Interviewer: An arginine projects from a helix in the middle of this site, with acidic residues nearby. The target is a Nudix hydrolase domain-containing protein from Corynebacterium.

Its sequence is: MADLYRTLSSDLLVDAPILALRRDRISTATGEATREVVEHFGAAAVAAVRGGGDNREVLLIRQYRRPVGRYLWELPAGILDLVGEDPLTGAQRELAEEAGVAASTWHLLGDIATSPGTSEEICRIFLAEDVRPLTAQESDALPEAEGEEADMTHRWVPVAEAVDMVRRGEVENSIAVAGLLHLAVGTRREVTEPFAKTSALSDRRSVGQEPGTDMKHVR

The starting minibinder, 66 residues long, is: GVEGIEKLVTIAWPNQDGTTSYLFIFEDENGKKLQQVTKAPSTITDEELAALAEEKARLVKALKDQ

A model of the two together, with the target as the first chain:
């Protein structure tokens, strides 16, 4: 049954800065099918935790999300849009940019396919501990927040309260739900585990590009 | 240096596997912030780190000019 799902043809329909849309014709167990796929760079997200024992707090952000048309409670997260970007390095960058903190102890909570019915996006979710604020020099050098990130806020929330928010349906972001529940059950995996990211977008946009190149500008 | 590109800061995160993650933040002549991420052995020298940052500045410049 290897290769049961073979790509027969593939057409790129849309090629935008942070995503693409392709149409595949594939073989299946019962014949050929057409599948539209949203291509993504992949993502990294962070459950940043401070404090200890029953007083642990996790960092949540609140951000407007245009596709759903409302504010969501989320973990700090971002797309892996630089060529060859290691997901841990990406997570460290996003934590600094979105939360103004750095962390020195990192574990893997898990990898999730965020919407596998339509998108290739895989998100790696990290646990970050031993948090410090950025220095003034580090903070002043970061780019100004734009768009939805300019309206973004953040809140340190006791872990038990954050889990209760999930239970009540107040956290709807799939990455945040998964990360908070992994945190609650005590998952701690190694950041060195292979990241099985599927990203046709990254594969295509990295051709002929040096590591570190911003793929949003390569088409 | 790279013409029109100035490095503002390097943020570094030592990792558990003997590497260090780096974020270089640059500014172009118009004040736009540009960034590059990379990972290198934690044993990299200051001279090697400076060379790495210069390489990333050249990449930023090349992409900007496209």
């Amino acid at each position: 049954m290897a290769d049961l799902y073979r790509t027969l043809s593939s057409d790129l329909l849309v090629d935008a800065p942070i995503l693409a849309l392709r149409r595949d014709r594939i073989s299946t167990a019962t014949g050929e099918a057409t599948r539209e796929v949203v291509e993504h760079f992949g993502a990294a997200a962070v459950a940043a935790v401070r404090g200890g024992g029953d007083n642990r707090e996790v960092l949540l952000i609140r951000q407007y999300r245009r596709p759903v048309g409302r504010y969501l409670w989320e973990l700090p997260a971002g797309i892996l849009d630089l060529v060859g970007e290691d997901p841990l390095t990406g997570a460290q960058r996003e934590l600094a940019e979105e939360a103004g903190v750095a962390a020195s102890t990192w574990h893997l909570l898990g990898d999730i396919a965020t919407s596998p019915g339509t998108s290739e996006e895989i998100c790696r979710i990290f646990l970050a501990e031993d948090v410090r604020p950025l220095t003034a020099q580090e903070s002043d050098a970061l780019p100004e927040a734009e768009g939805e990130e300019a309206d973004m806020t953040h809140r340190w929330v006791p872990v038990a309260e954050a889990v209760d928010m999930v239970r009540r349906g107040e956290v709807e972001n799939s990455i945040a739900v998964a990360g908070l529940l992994h945190l609650a059950v005590g998952t701690r995996r190694e950041v060195t585990e292979p990241f099985a990211k599927t990203s046709a977008l990254s594969d295509r946009r990295s051709v002929g590009q040096e590591p570190g190149t911003d793929m949003k500008h390569v088409r | 240096g790279v013409e029109g590109i100035e490095k503002l800061v390097t943020i570094a995160w030592p990792n558990q596997d003997g590497t260090t993650s780096y974020l270089f933040i640059f500014e172009d002549e118009n004040g736009k912030k540009l960034q590059q991420v990379t990972k290198a052995p934690s044993t990299i020298t200051d001279e090697e780190l400076a060379a790495l940052a210069e390489e990333k500045a050249r990449l930023v410049k090349a992409l900007k000019d496209q």

What kind of evidence do we have?

Designer: None of these binders has been made or assayed, so every structure and outcome is computed.

Interviewer: How does W13Y alter the way the binder recognises the target?

Designer: Predicted recognition worsens. Trp13, on the binder's first strand, lies against the target's Gln92 and Arg93. Tyrosine yields no reliable pose, perhaps because its smaller ring covers those long side chains less well.

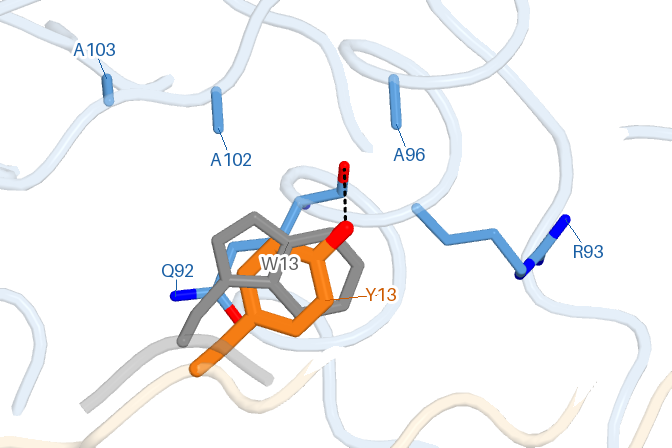
W13Y near the target's Gln92 and Arg93, with the old side chain gray, the new one orange and target residues blue. The close-ups each come from a single predicted structure, whose polar contacts are dashed; the discussion ignores those that don't recur across predictions.

Interviewer: So if I introduce K39Y, does binding go down?

Designer: Yes, it is predicted to drop. Lys39, on the binder's third strand, forms a salt bridge with the target's Asp86. Tyrosine lacks the positive charge, which may explain why this candidate has no convincing placement.

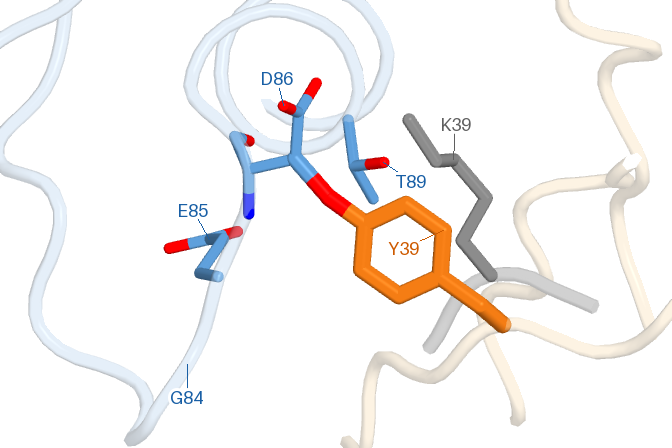
K39Y beside the target's Glu85, Asp86 and Thr89.

Interviewer: Suppose someone swaps in S21Y. Is that an upgrade?

Designer: No, a predicted downgrade. Ser21, on the binder's second strand, hydrogen-bonds to the target's Thr89 and Gln92. With tyrosine the pose is uncertain, and a ring may be too bulky so near that helix.

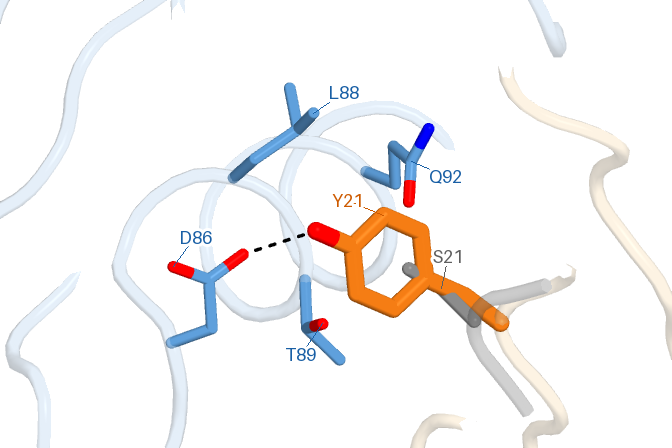
S21Y with the target's Leu88, Thr89 and Gln92.

Interviewer: What does K33Y do to recognition?

Designer: It worsens in the model. Lys33, on the binder's third strand, rests against the target's Pro143. Aromatic rings often stack well on proline, yet no dependable pose emerges, and the contacts don't say why.

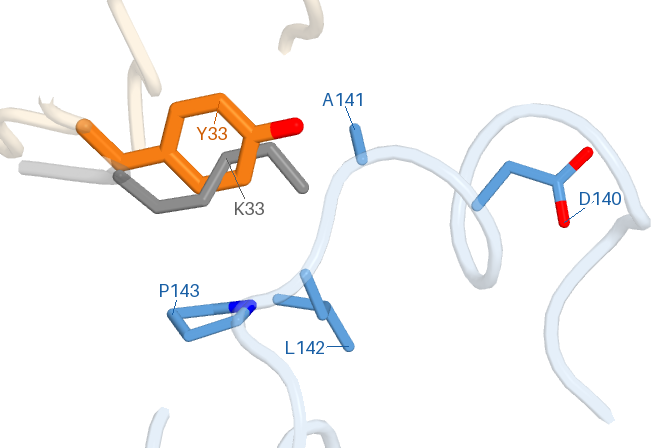
K33Y near the target's Asp140 and Pro143.

Interviewer: If I introduce Q35M/K39R, does binding go down?

Designer: No, predicted binding rises sharply, making this the best design so far. On the binder's third strand, Gln35 hydrogen-bonds to the target's Glu97, whereas Met35 nestles against Glu97 and Pro143. The binder's Arg39 keeps the salt bridge to Asp86, while its Val37 loses the target's Leu82. Greasier packing and arginine's broader charged group could each help, but this candidate cannot separate them. Both edits carry forward.

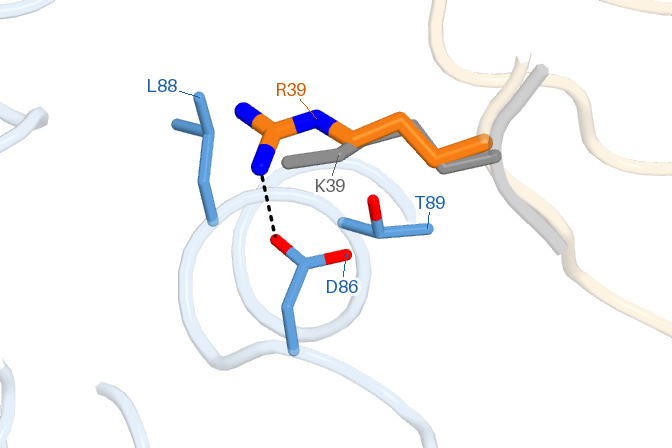
K39R with the target's Asp86, Leu88 and Thr89.

Interviewer: Would adding N15I be an upgrade?

Designer: No, a large computed downgrade. Asn15, on the binder's first strand, hydrogen-bonds to the target's Gln92. Isoleucine's side chain cannot, a plausible reason why no trustworthy pose appears.

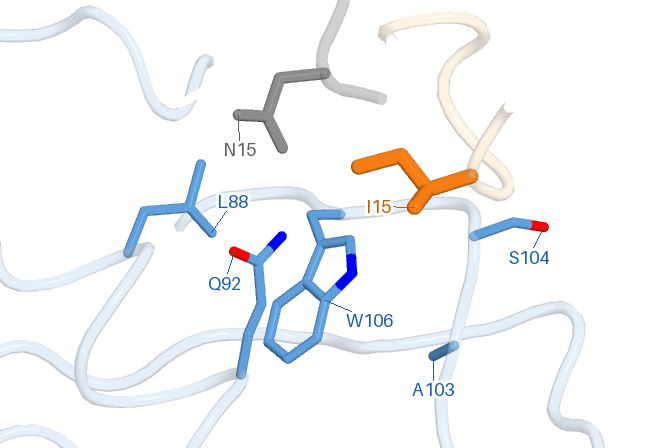
N15I laid onto the earlier design's pose, near the target's Leu88, Gln92 and Trp106.

Interviewer: How does R39L alter recognition?

Designer: It is predicted to worsen. The salt bridge to the target's Asp86 disappears, and Leu39 instead makes a backbone hydrogen bond to its Thr89. The binder shifts, gaining contact with the target's Ala96 and Leu142, among others, while its Leu8 and Lys33 lose packing. As with tyrosine here, the missing charge is the likely cost.

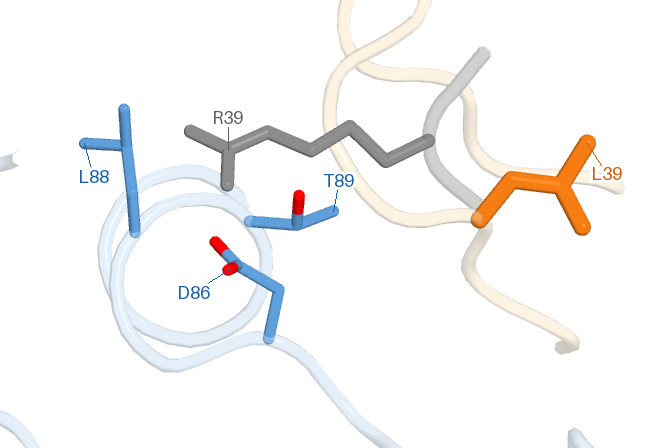
R39L beside the target's Asp86, Leu88 and Thr89.

Interviewer: And with I11K/I25F, does binding fall?

Designer: Yes, steeply, according to the prediction. The binder's Ile11, on the first strand, touches the target's Glu138, and its Ile25, on the second, meets Ala141 and Leu142. Lysine might seem a natural partner for glutamate, but the candidate cannot be placed with confidence, and either edit could be responsible.

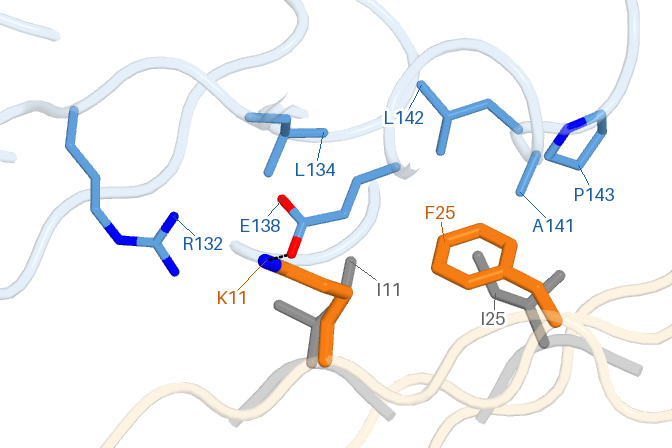
I11K/I25F with the target's Glu138, Ala141 and Leu142.

Interviewer: Suppose someone swaps in I11N alone. An upgrade?

Designer: No, a major predicted downgrade, with no settled pose. Isoleucine probably covers the carbon stretch of the target's Glu138 better than polar asparagine does, and its branched shape also suits a strand.

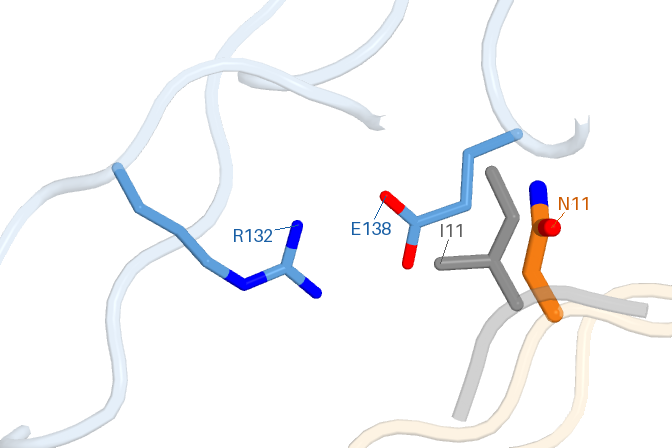
I11N near the target's Arg132 and Glu138.

Interviewer: How does recognition respond to L59D?

Designer: It becomes far worse in the model. Leu59, on the binder's helix, leans on Glu210 and Gly212 in a target loop. Aspartate leaves the pose unresolved. It removes a hydrophobic surface and may also repel that glutamate.

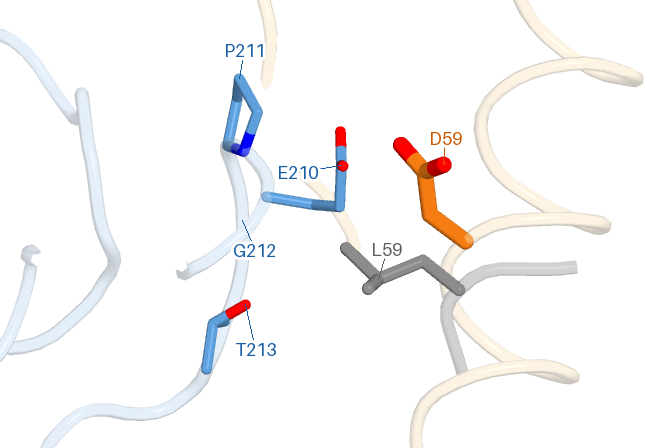
L59D beside the target's Glu210, Pro211 and Gly212.

Interviewer: If I introduce L23F, does binding go down?

Designer: No, it is expected to go up. On the binder's second strand, Leu23 touches the target's Arg93, and Phe23 reaches Thr89 as well, suggesting that the flat ring covers the helix better. The pose also moves: the binder's Trp13 gains the target's Leu134 and a hydrogen bond to Glu138, while its Leu8 and Val9 lose contacts. L23F joins the best design so far.

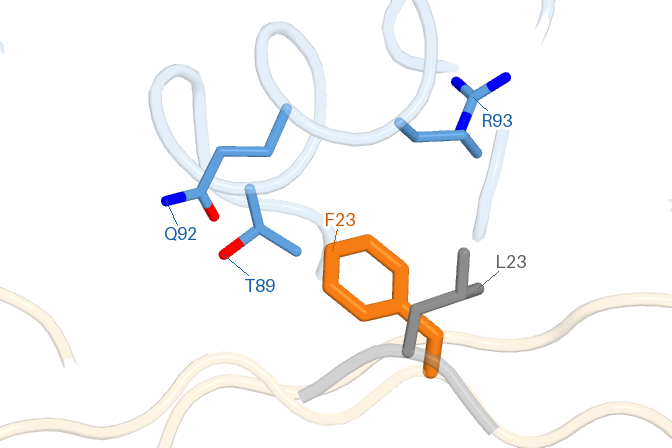
L23F with the target's Thr89, Gln92 and Arg93.

Interviewer: Would going back to lysine, with R39K, be an upgrade?

Designer: No, a large predicted downgrade. Lysine still pairs with the target's Asp86, but touches Thr89 where arginine reaches Leu88. The binder shifts, so its Ser21 and Phe23 lose their hold on Thr89, and its Glu55 approaches the like-charged Glu210 of the target. Charge alone seems insufficient, and arginine itself matters, at least in this background.

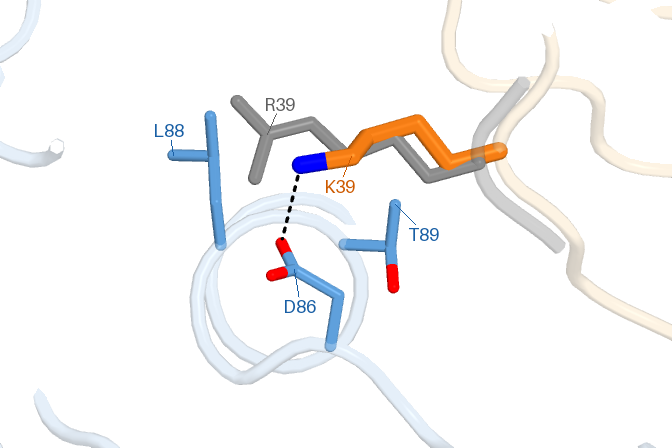
R39K near the target's Asp86, Leu88 and Thr89.

Interviewer: How does V37T alter recognition?

Designer: Predicted recognition improves. Val37, on the binder's third strand, contacts the target's Leu82, Glu85 and Thr89. Threonine gives up Leu82 but keeps the others and hydrogen-bonds to Glu85. Elsewhere, the binder's Leu34 loses the target's Val218. A similar shape bearing a hydroxyl apparently suits this polar patch, and the edit is kept.

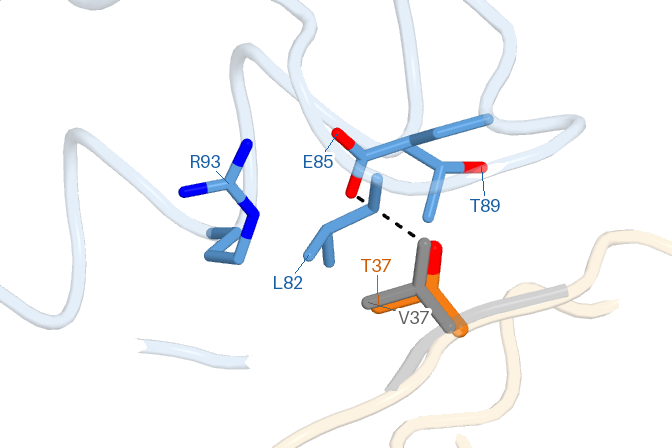
V37T with the target's Leu82, Glu85 and Thr89.

Interviewer: Does binding drop with I11F/M35S?

Designer: Yes, computed binding drops heavily. The binder's Phe11 keeps isoleucine's contact with the target's Glu138 and adds Ala141. Its Met35 lies against the target's Arg93 and Pro143, whereas Ser35 only grazes Arg93 and Glu97. The pose changes, and the binder's helix loses its contacts with the target's Val83. Lost methionine packing is a reasonable suspect, but neither edit is isolated.

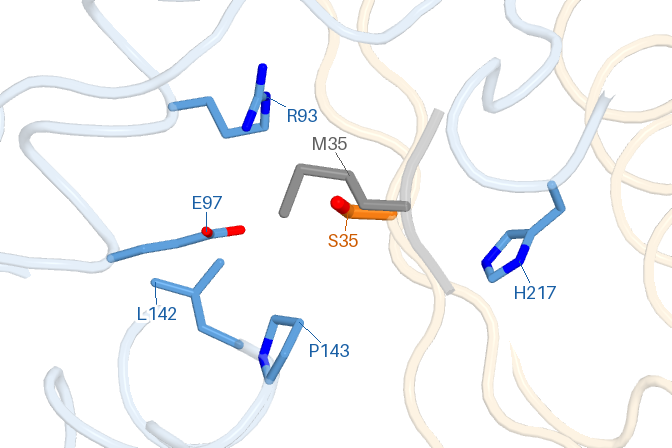
M35S near the target's Arg93, Glu97 and Pro143.

Interviewer: Suppose someone swaps in S21H. Is that an upgrade?

Designer: No, a severe predicted downgrade. Serine hydrogen-bonds to the target's Thr89 and Gln92, while histidine gives no credible pose. Histidine and tyrosine can both form hydrogen bonds, so size is probably their shared problem.

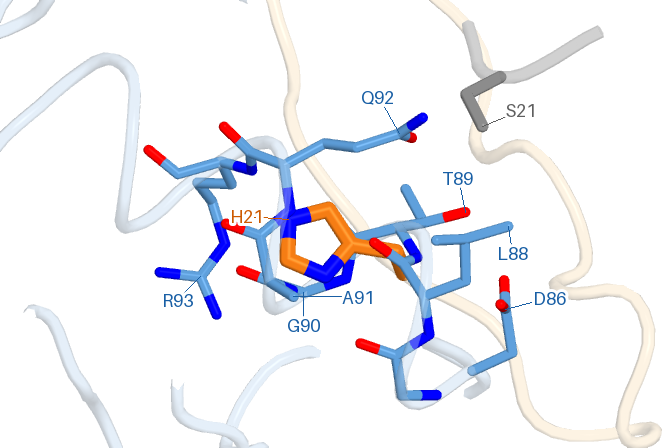
S21H laid onto the earlier design's pose, beside the target's Thr89 and Gln92.

Interviewer: Which design comes out best overall?

Designer: The one carrying L23F/Q35M/V37T/K39R. It is predicted to bind far better than the start, with a confidently modelled interface.

Its sequence is: GVEGIEKLVTIAWPNQDGTTSYFFIFEDENGKKLMQTTRAPSTITDEELAALAEEKARLVKALKDQ

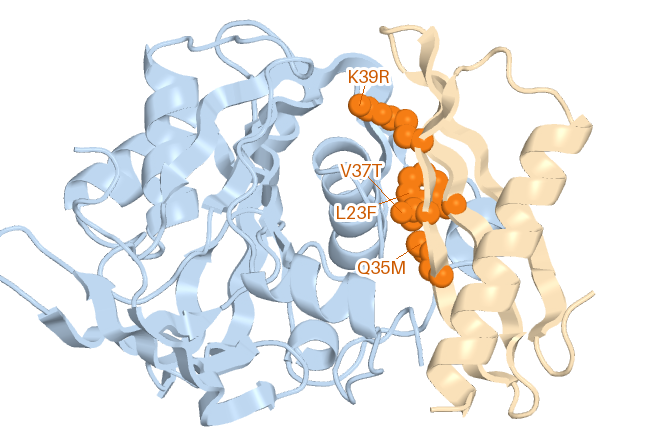
The whole final complex, with the target pale blue, the binder pale orange and the side chains changed by L23F/Q35M/V37T/K39R as orange spheres.

Interviewer: So what does this target want from a binder?

Designer: The predictions favor strands laid across the target helix bearing Thr89, Gln92 and Arg93. On the binder, that means broad aromatics, tryptophan at 13 and phenylalanine at 23, beside compact hydrogen-bonding residues: asparagine at 15, serine at 21 and threonine at 37. They favor arginine at 39, facing the target's Asp86, and hydrophobic side chains at the flanks, isoleucine at 11 and leucine at 59. Methionine looks suitable at 35, though that evidence comes only from paired edits.

They disfavor rings at 21, tyrosine at 13 or 33, isoleucine at 15, asparagine at 11 and aspartate at 59. At 39, neutral replacements lose ground, and even lysine is a poor substitute in the model.